The target is a tetratricopeptide repeat protein from Chloroflexota, possibly a single domain of it.

Target sequence: MNNQQDMDAKIGQAWKAHYDGDDASAVEMFLQLVEEDPNNIDALWGLGLSYRDLDDLENAVQAFQRVKELVTRLLETEAGELGRYFMLNRMVDQQLQQIGDFLG

Starting nanobody, numbered sequentially along the chain: DVQLVESGGGLVQPGGSLRLSCAASESLSRFLSMAWYRQGPGEQRELVAVIIGGDNTNYADSVKGRFTISRDNAKNMVYLLMSNLRPEDTAVYYCNRLFGSPWGQGTQVTVSS

The two are predicted to dock like this:
């Protein structure tokens, strides 16, 4: 009942808040979603973007580092579905580098 | 489930250009990540381009510099602008969420002299 469709709808609501510029609400929503599924890459990515737009760079880094951990593990244990995790790995590294430049 | 309709494919000469479009039955603004995949004859489906948010993009090395993914949430569309097309780009192209299902019918791109 509260399956993947329900999770997708909640991710969509949080993402819409982010798109509308209400990143404080987006963070609250994404945090709830990560508590429900700590391995949901879309929710973690959205959380990272929302923290970044709020200039909460430490929490943004934590969210993207969590994505990095998950993607690295998936690359090591599966061949990677047709470049998906390889590409996502590159993208998360870009996010971490950009945030690191601001912190540094 | 969201229904995705790809369009814009066709027959084109090597070096040519095409713009693929993806329309959704629901607002695309609810999807954080969108992607284009392709499946050539006898091949597995492969990821070609990803857009996360409005401007965080990445591409397969085989198409980098030639393909551009974009999204227009006001029009509820995702696009793939393909330029300098090569015969090896021949495939059925699909749009989807990065980790999503179901798949649409796709749109055929054929690059042939």
């Amino acid at each position: 009942m509260n399956n993947q469709q329900d999770m997708d709808a909640k991710i969509g609501q949080a993402w819409k808040a982010h798109y509308d510029g209400d990143d404080a609400s987006a963070v609250e929503m994404f945090l709830q979603l990560v508590e429900e599924d700590p391995n949901n890459i879309d929710a973690l990515w959205g959380l990272g973007l929302s923290y970044r737009d709020l200039d909460d760079l430490e929490n943004a880094v934590q969210a993207f580092q969590r994505v990095k951990e998950l993607v690295t593990r998936l690359l090591e244990t599966e061949a990677g579905e047709l470049g998906r995790y390889f590409m996502l790995n590159r993208m998360v590294d870009q996010q971490l580098q950009q945030i690191g430049d601001f912190l540094g | 489930d969201v229904q995705l309709v790809e369009s814009g494919g066709g027959l084109v000469q090597p070096g040519g250009s095409l713009r693929l479009s993806c329309a959704a039955s629901e607002s695309l603004s609810r999807f954080l990540s969108m992607a284009w995949y392709r499946q050539g004859p006898g091949e597995q489906r492969e990821l070609v381009a990803v857009i996360i948010g409005g401007d965080n993009t990445n591409y397969a090395d085989s198409v980098k510099g030639r393909f551009t993914i974009s999204r227009d949430n006001a029009k509820n569309m995702v696009y793939l602008l393909m330029s300098n097309l090569r015969p090896e780009d021949t495939a059925v192209y699909y749009c989807n969420r990065l980790f999503g299902s179901p798949w649409g019918q796709g749109t055929q791109v054929t690059v042939s002299s």

The structures are computed, and every binding outcome is inferred from them rather than measured.

What happens with F99A? In the nanobody's CDR3, F99 rests against target residues I41, R84, Y85 and L88.

Result: Computed binding falls sharply, and the starting design remains the parent, on which the next candidate is built. No reliable complex is predicted. Alanine's methyl group probably leaves much of this largely hydrophobic patch uncovered.

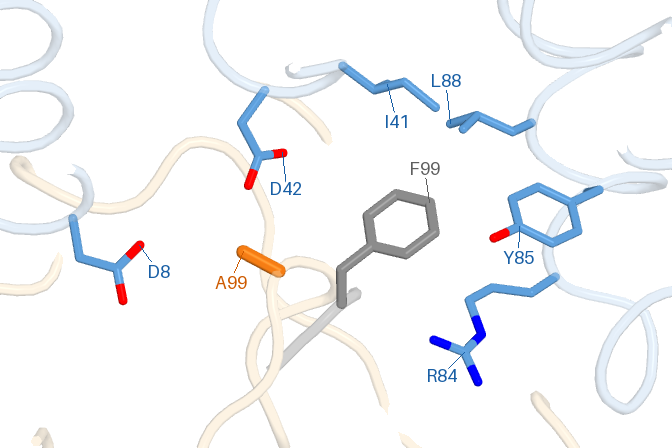
F99A overlaid on the parent's pose near target I41, R84, Y85 and L88, with the old side chain gray, the new one orange and target residues blue. Each close-up shows one of several predicted models, with close polar atoms joined by dashes; the text goes by what most predictions agree on, which may be fewer bonds.

What do L32I and L98F do together? L32 in CDR1 touches target W15, D42 and W45, while L98 in CDR3 lies against target R84 and L88.

Result: The pair is predicted to diminish binding and is dropped. Binder F98 keeps both neighbors and adds a backbone hydrogen bond to target R84, but I32 retains only target W15, and framework L47 loses contacts. Isoleucine's branch near the backbone may fit poorly, though neither substitution is tested alone.

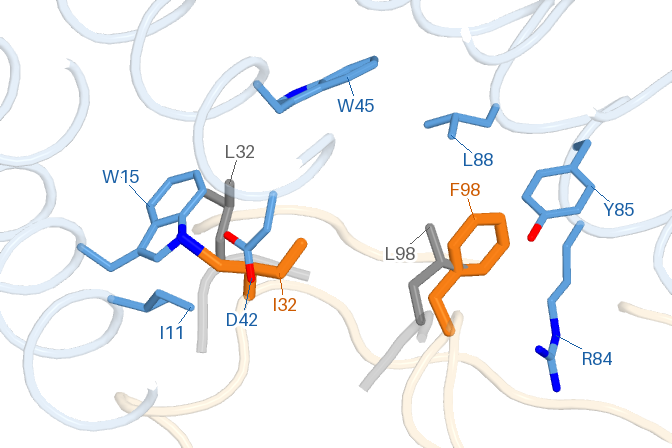
L32I and L98F with target W15, D42, W45, R84 and L88.

How does CDR2 respond to G53R with Y59L? G53 only grazes target W15 and Y19, and the backbone of Y59 hydrogen-bonds to target R90.

Result: Computed binding goes down steeply, so the parent stays. With no dependable pose, the cause is unclear. Arginine may crowd the interface, or losing the tyrosine may unsettle the backbone beside target R90.

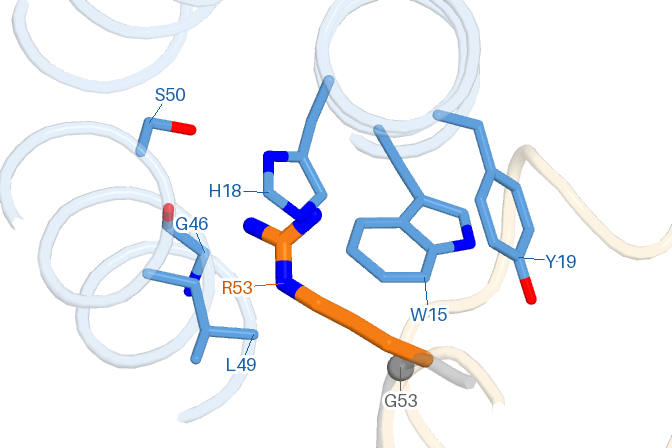
G53R overlaid on the parent's pose near target W15, H18 and Y19.

What about F99V, which offers target I41, R84, Y85 and L88 a branched side chain in place of the CDR3 ring?

Result: It is predicted to diminish binding greatly and is set aside. As with alanine, no clear binding arrangement emerges, suggesting that a small hydrophobic residue cannot replace the ring's reach and surface.

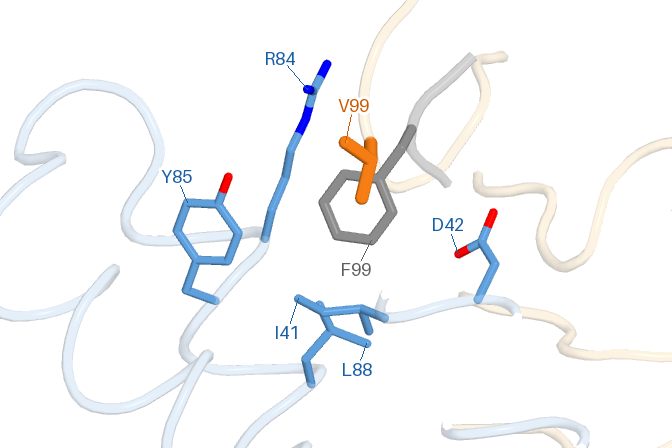
F99V with target I41, R84, Y85 and L88.

What does V50I do in CDR2, where valine sits against target M87 and M91?

Result: Computed binding is essentially unchanged, and the parent keeps valine. Isoleucine touches the same methionines, while binder S29 loses its packing against target Y19. The extra carbon seems to fit without adding anything useful.

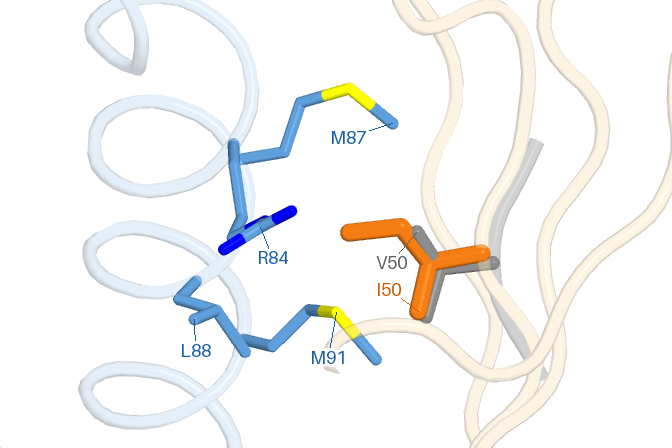
V50I beside target M87 and M91.

How does S33Y fare with Y59L? S33 in CDR1 has no consistent target contact, whereas Y59 in CDR2 bonds through its backbone to target R90.

Result: Computed binding drops far below the parent's, and the candidate, which has no trustworthy pose, is discarded. Both pairs containing Y59L fare badly, which casts suspicion on it, but each also enlarges a small residue.

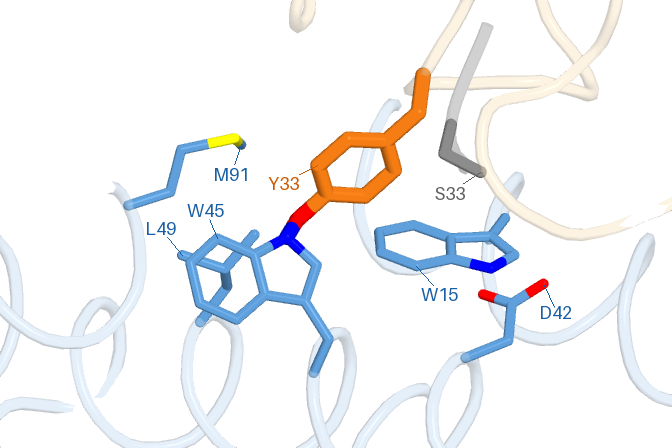
S33Y with target W15, D42, W45 and M91.

What follows from N58M? This CDR2 asparagine lies against target M87 and M91 and hydrogen-bonds to target R90.

Result: The substitution is predicted to diminish binding severely and is not kept. Its contacts cannot be placed reliably. Methionine could suit the nonpolar neighbors, but it lacks the amide that bonds to the arginine, a plausible reason for the loss.

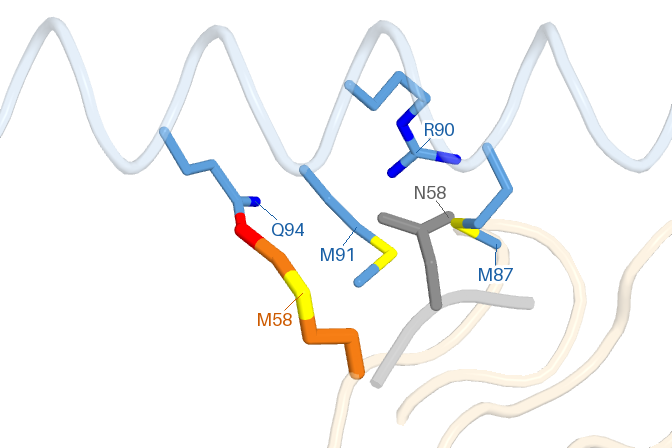
N58M among target M87, R90, M91 and Q94.

What if I52S accompanies F99Y? I52 in CDR2 touches target W45 and M91, and F99 covers target I41, R84, Y85 and L88.

Result: Computed binding falls heavily, leaving the parent in place. No convincing complex forms in the prediction. Serine removes hydrophobic bulk and tyrosine adds a hydroxyl that may be costly to bury, so either could be responsible.

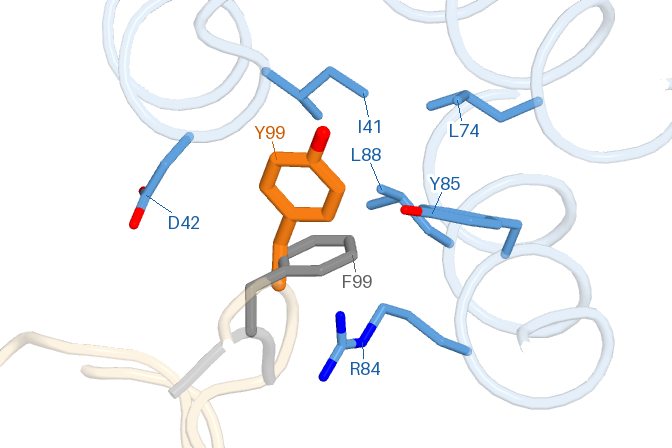
F99Y with target I41, R84, Y85 and L88.

How do G53D and N58Y act together in CDR2? G53 brushes target W15 and Y19, while N58 engages target M87, R90 and M91.

Result: They are predicted to diminish binding greatly, and neither is retained. The pose is uncertain. Losing the asparagine may suffice, as N58M suggests, so little can be concluded about the aspartate.

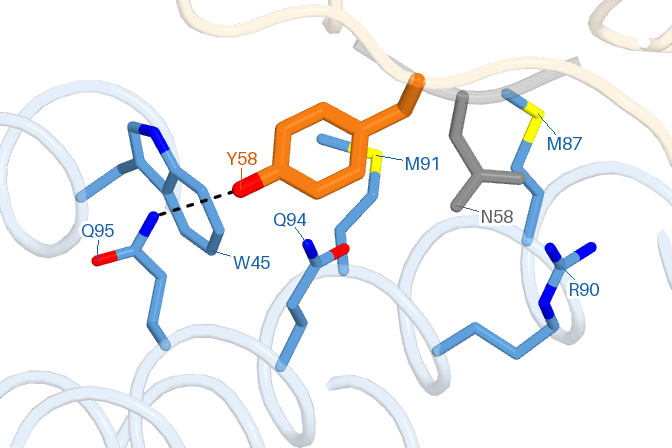
N58Y with target M87, R90, M91 and Q94.

What does N58F do alone, putting a ring where the binder's amide meets target M87, R90 and M91?

Result: Computed binding goes far down, and the parent stands. The prediction settles on no clear pose. Phenylalanine cannot supply the side-chain hydrogen bond and may also be too large.

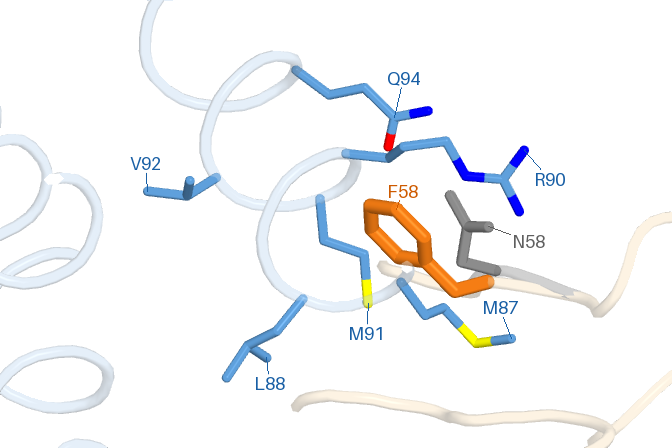
N58F overlaid on the parent's pose near target M87, R90 and M91.

And N58I, a substitution closer in size at the same contact with target M87, R90 and M91?

Result: This too is predicted to diminish binding sharply and is dropped, again without a reliable complex. Flexible, aromatic and branched replacements all fare badly, suggesting that the site needs asparagine's compact shape and polarity.

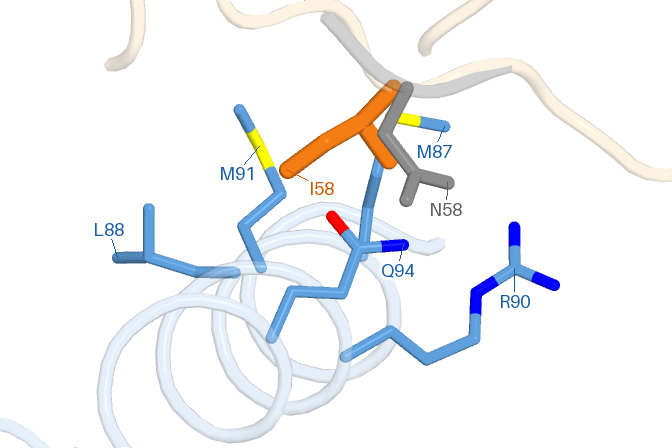
N58I overlaid on the parent's pose near target M87, R90 and M91.

What comes of R97K with L98E in CDR3? R97 forms a salt bridge with target D8, and L98 leans on target R84 and L88.

Result: Computed binding plunges, so the parent is retained. There is no dependable pose to inspect. Glutamate may be a poor neighbor for target L88 despite the arginine nearby, and lysine may not reproduce the salt bridge's geometry.

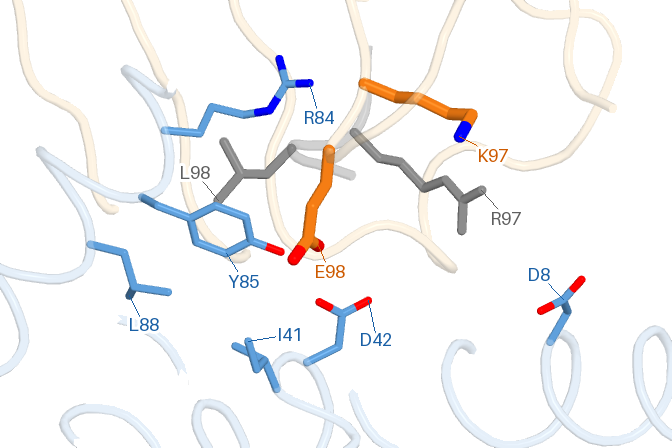
R97K and L98E with target D8, R84 and L88.

What is the effect of L32E with G53S? Binder L32 contacts target W15, D42 and W45, while G53 skims target W15 and Y19.

Result: Computed binding holds about level, and the parent stays. Binder S53 hydrogen-bonds to target H18 and touches Y19. Binder E32 keeps both tryptophans but brings its negative charge close to target D42. Other contacts shift too, so gains and losses may cancel.

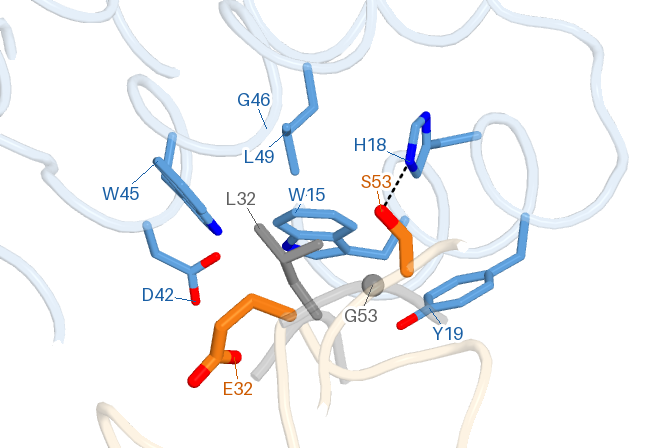
L32E and G53S with target W15, H18, Y19, D42 and W45.

How does N56Y fare, at a CDR2 position that rests on target M91?

Result: It is predicted to diminish binding greatly and is left behind. The ring may be too bulky here, although no reliable structure is available to confirm crowding.

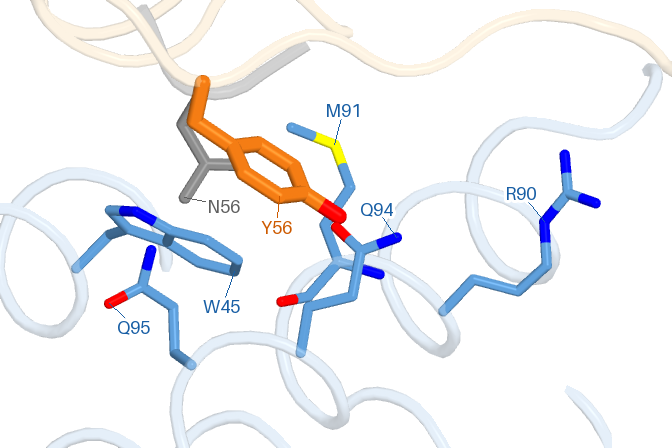
N56Y overlaid on the parent's pose near target M91, Q94 and Q95.

What happens when S33F joins N56F? Binder S33 lacks a steady target partner, and N56 touches target M91.

Result: Computed binding goes down steeply, and the parent carries on. The pose is unresolved. Every candidate with a ring at either position has fared badly, consistent with limited room, but this pair cannot apportion the blame.

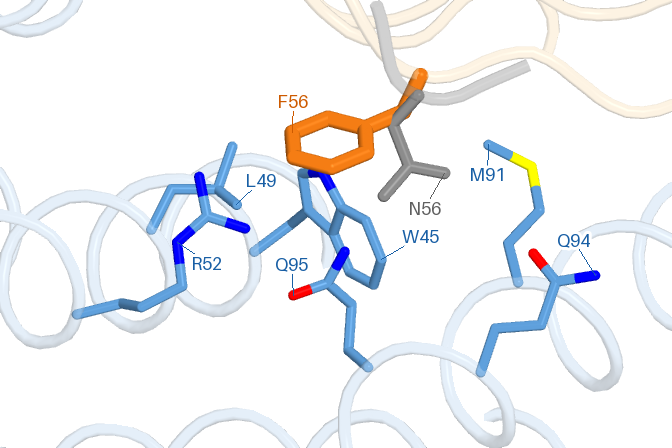
N56F with target W45, M91, Q94 and Q95.

What do S29D and R30K do in CDR1? S29 touches target Y19 and makes a backbone hydrogen bond to W15, while R30 lies against target G12.

Result: The pair is predicted to boost binding and becomes the new parent. Binder D29 forms a salt bridge and a backbone-to-backbone hydrogen bond with target K16 and still touches Y19, while K30 stays on target G12. The new charge pairing may outweigh repulsion from nearby target D20, though the two substitutions' effects are not separated.

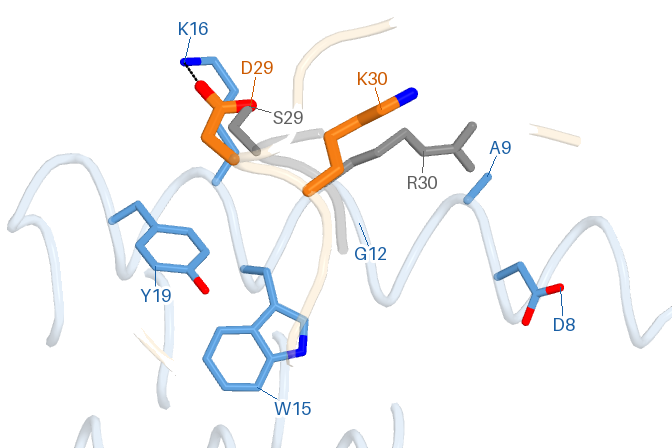
S29D and R30K with target G12, W15, K16 and Y19.

What about K30S with G54R? The parent's K30 contacts target G12, and G54 in CDR2 just reaches target Y19.

Result: Computed binding goes up, and both substitutions are carried forward. Binder S30 still touches target G12. Binder R54 lies against target Y19, hydrogen-bonds to the backbone of target H18 and forms a salt bridge with target D53. Binder N58 also gains a hydrogen bond to target Q94. Arginine's reach and charge offer a likely explanation, but the serine may contribute.

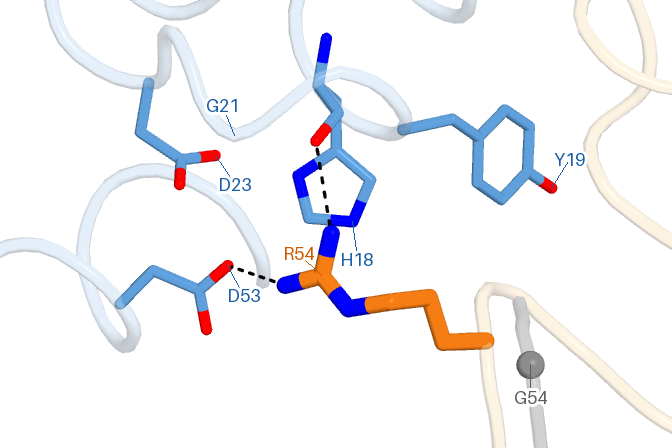
G54R with target H18, Y19 and D53.

How does L32M affect this parent? Its leucine touches target W15, D42 and W45, and now makes a backbone hydrogen bond to target Y19.

Result: Methionine is predicted to boost binding, and this candidate becomes the parent. The contacts are the same, so they do not explain the gain. A flexible, uncharged chain may simply fit the tryptophans more closely.

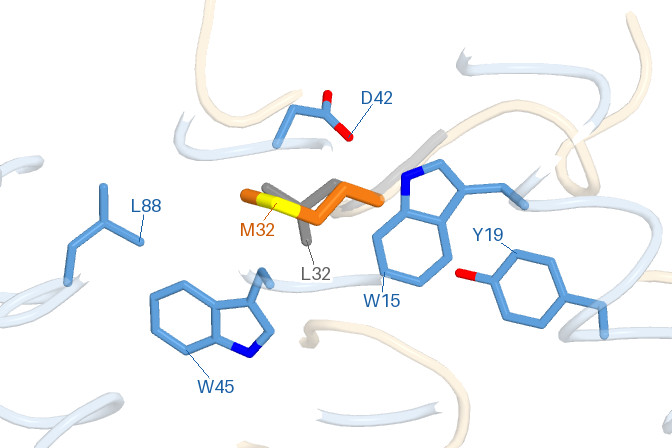
L32M with target W15, Y19, D42 and W45.

What does G53K do, where the parent's CDR2 glycine lightly meets target W15, Y19 and L49?

Result: Computed binding goes down, so glycine stays. The lysine hydrogen-bonds to target H18, lies against H18 and Y19, and forms a salt bridge with target D53. However, binder D29 loses its packing against target K16, and binder M32 and N56 lose hydrogen bonds to target Y19 and Q95, respectively. Accommodating lysine apparently costs more than its new contacts repay.

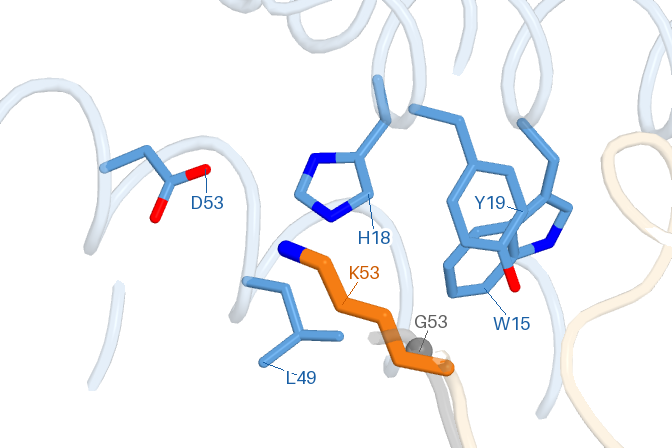
G53K with target W15, H18, Y19, L49 and D53.

The best design overall carries S29D, R30S, L32M and G54R, and its computed binding is far above that of the starting nanobody.

Final sequence: DVQLVESGGGLVQPGGSLRLSCAASESLDSFMSMAWYRQGPGEQRELVAVIIGRDNTNYADSVKGRFTISRDNAKNMVYLLMSNLRPEDTAVYYCNRLFGSPWGQGTQVTVSS

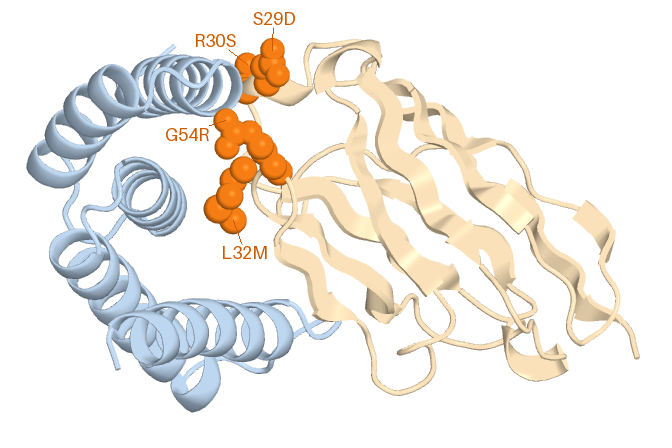
The final complex, with the target pale blue, the binder pale orange and side chains that differ from the start as orange spheres.

Against this target, the predictions favor a preserved hydrophobic core with well-placed polar contacts around it. On the binder, that means phenylalanine at 99 and leucine at 98 against the target's R84, Y85 and L88 patch, and aliphatic residues at 47, 50 and 52 over target M87, M91 and W45. Methionine is the preferred residue tried at 32, beside target W15 and W45, and asparagine at 58 supplies hydrogen bonds to target R90 and Q94.

The predictions also favor aspartate at binder 29 near target K16 and arginine at binder 54 reaching target D53, although each arrives alongside a substitution at 30, where serine is enough. They disfavor shrinking binder F99, replacing N58 with hydrophobic or aromatic residues, and placing a ring at 56 or a long charged chain at 53. Rings at 33, I52S, Y59L and L98E also look risky, but that evidence comes only from paired substitutions.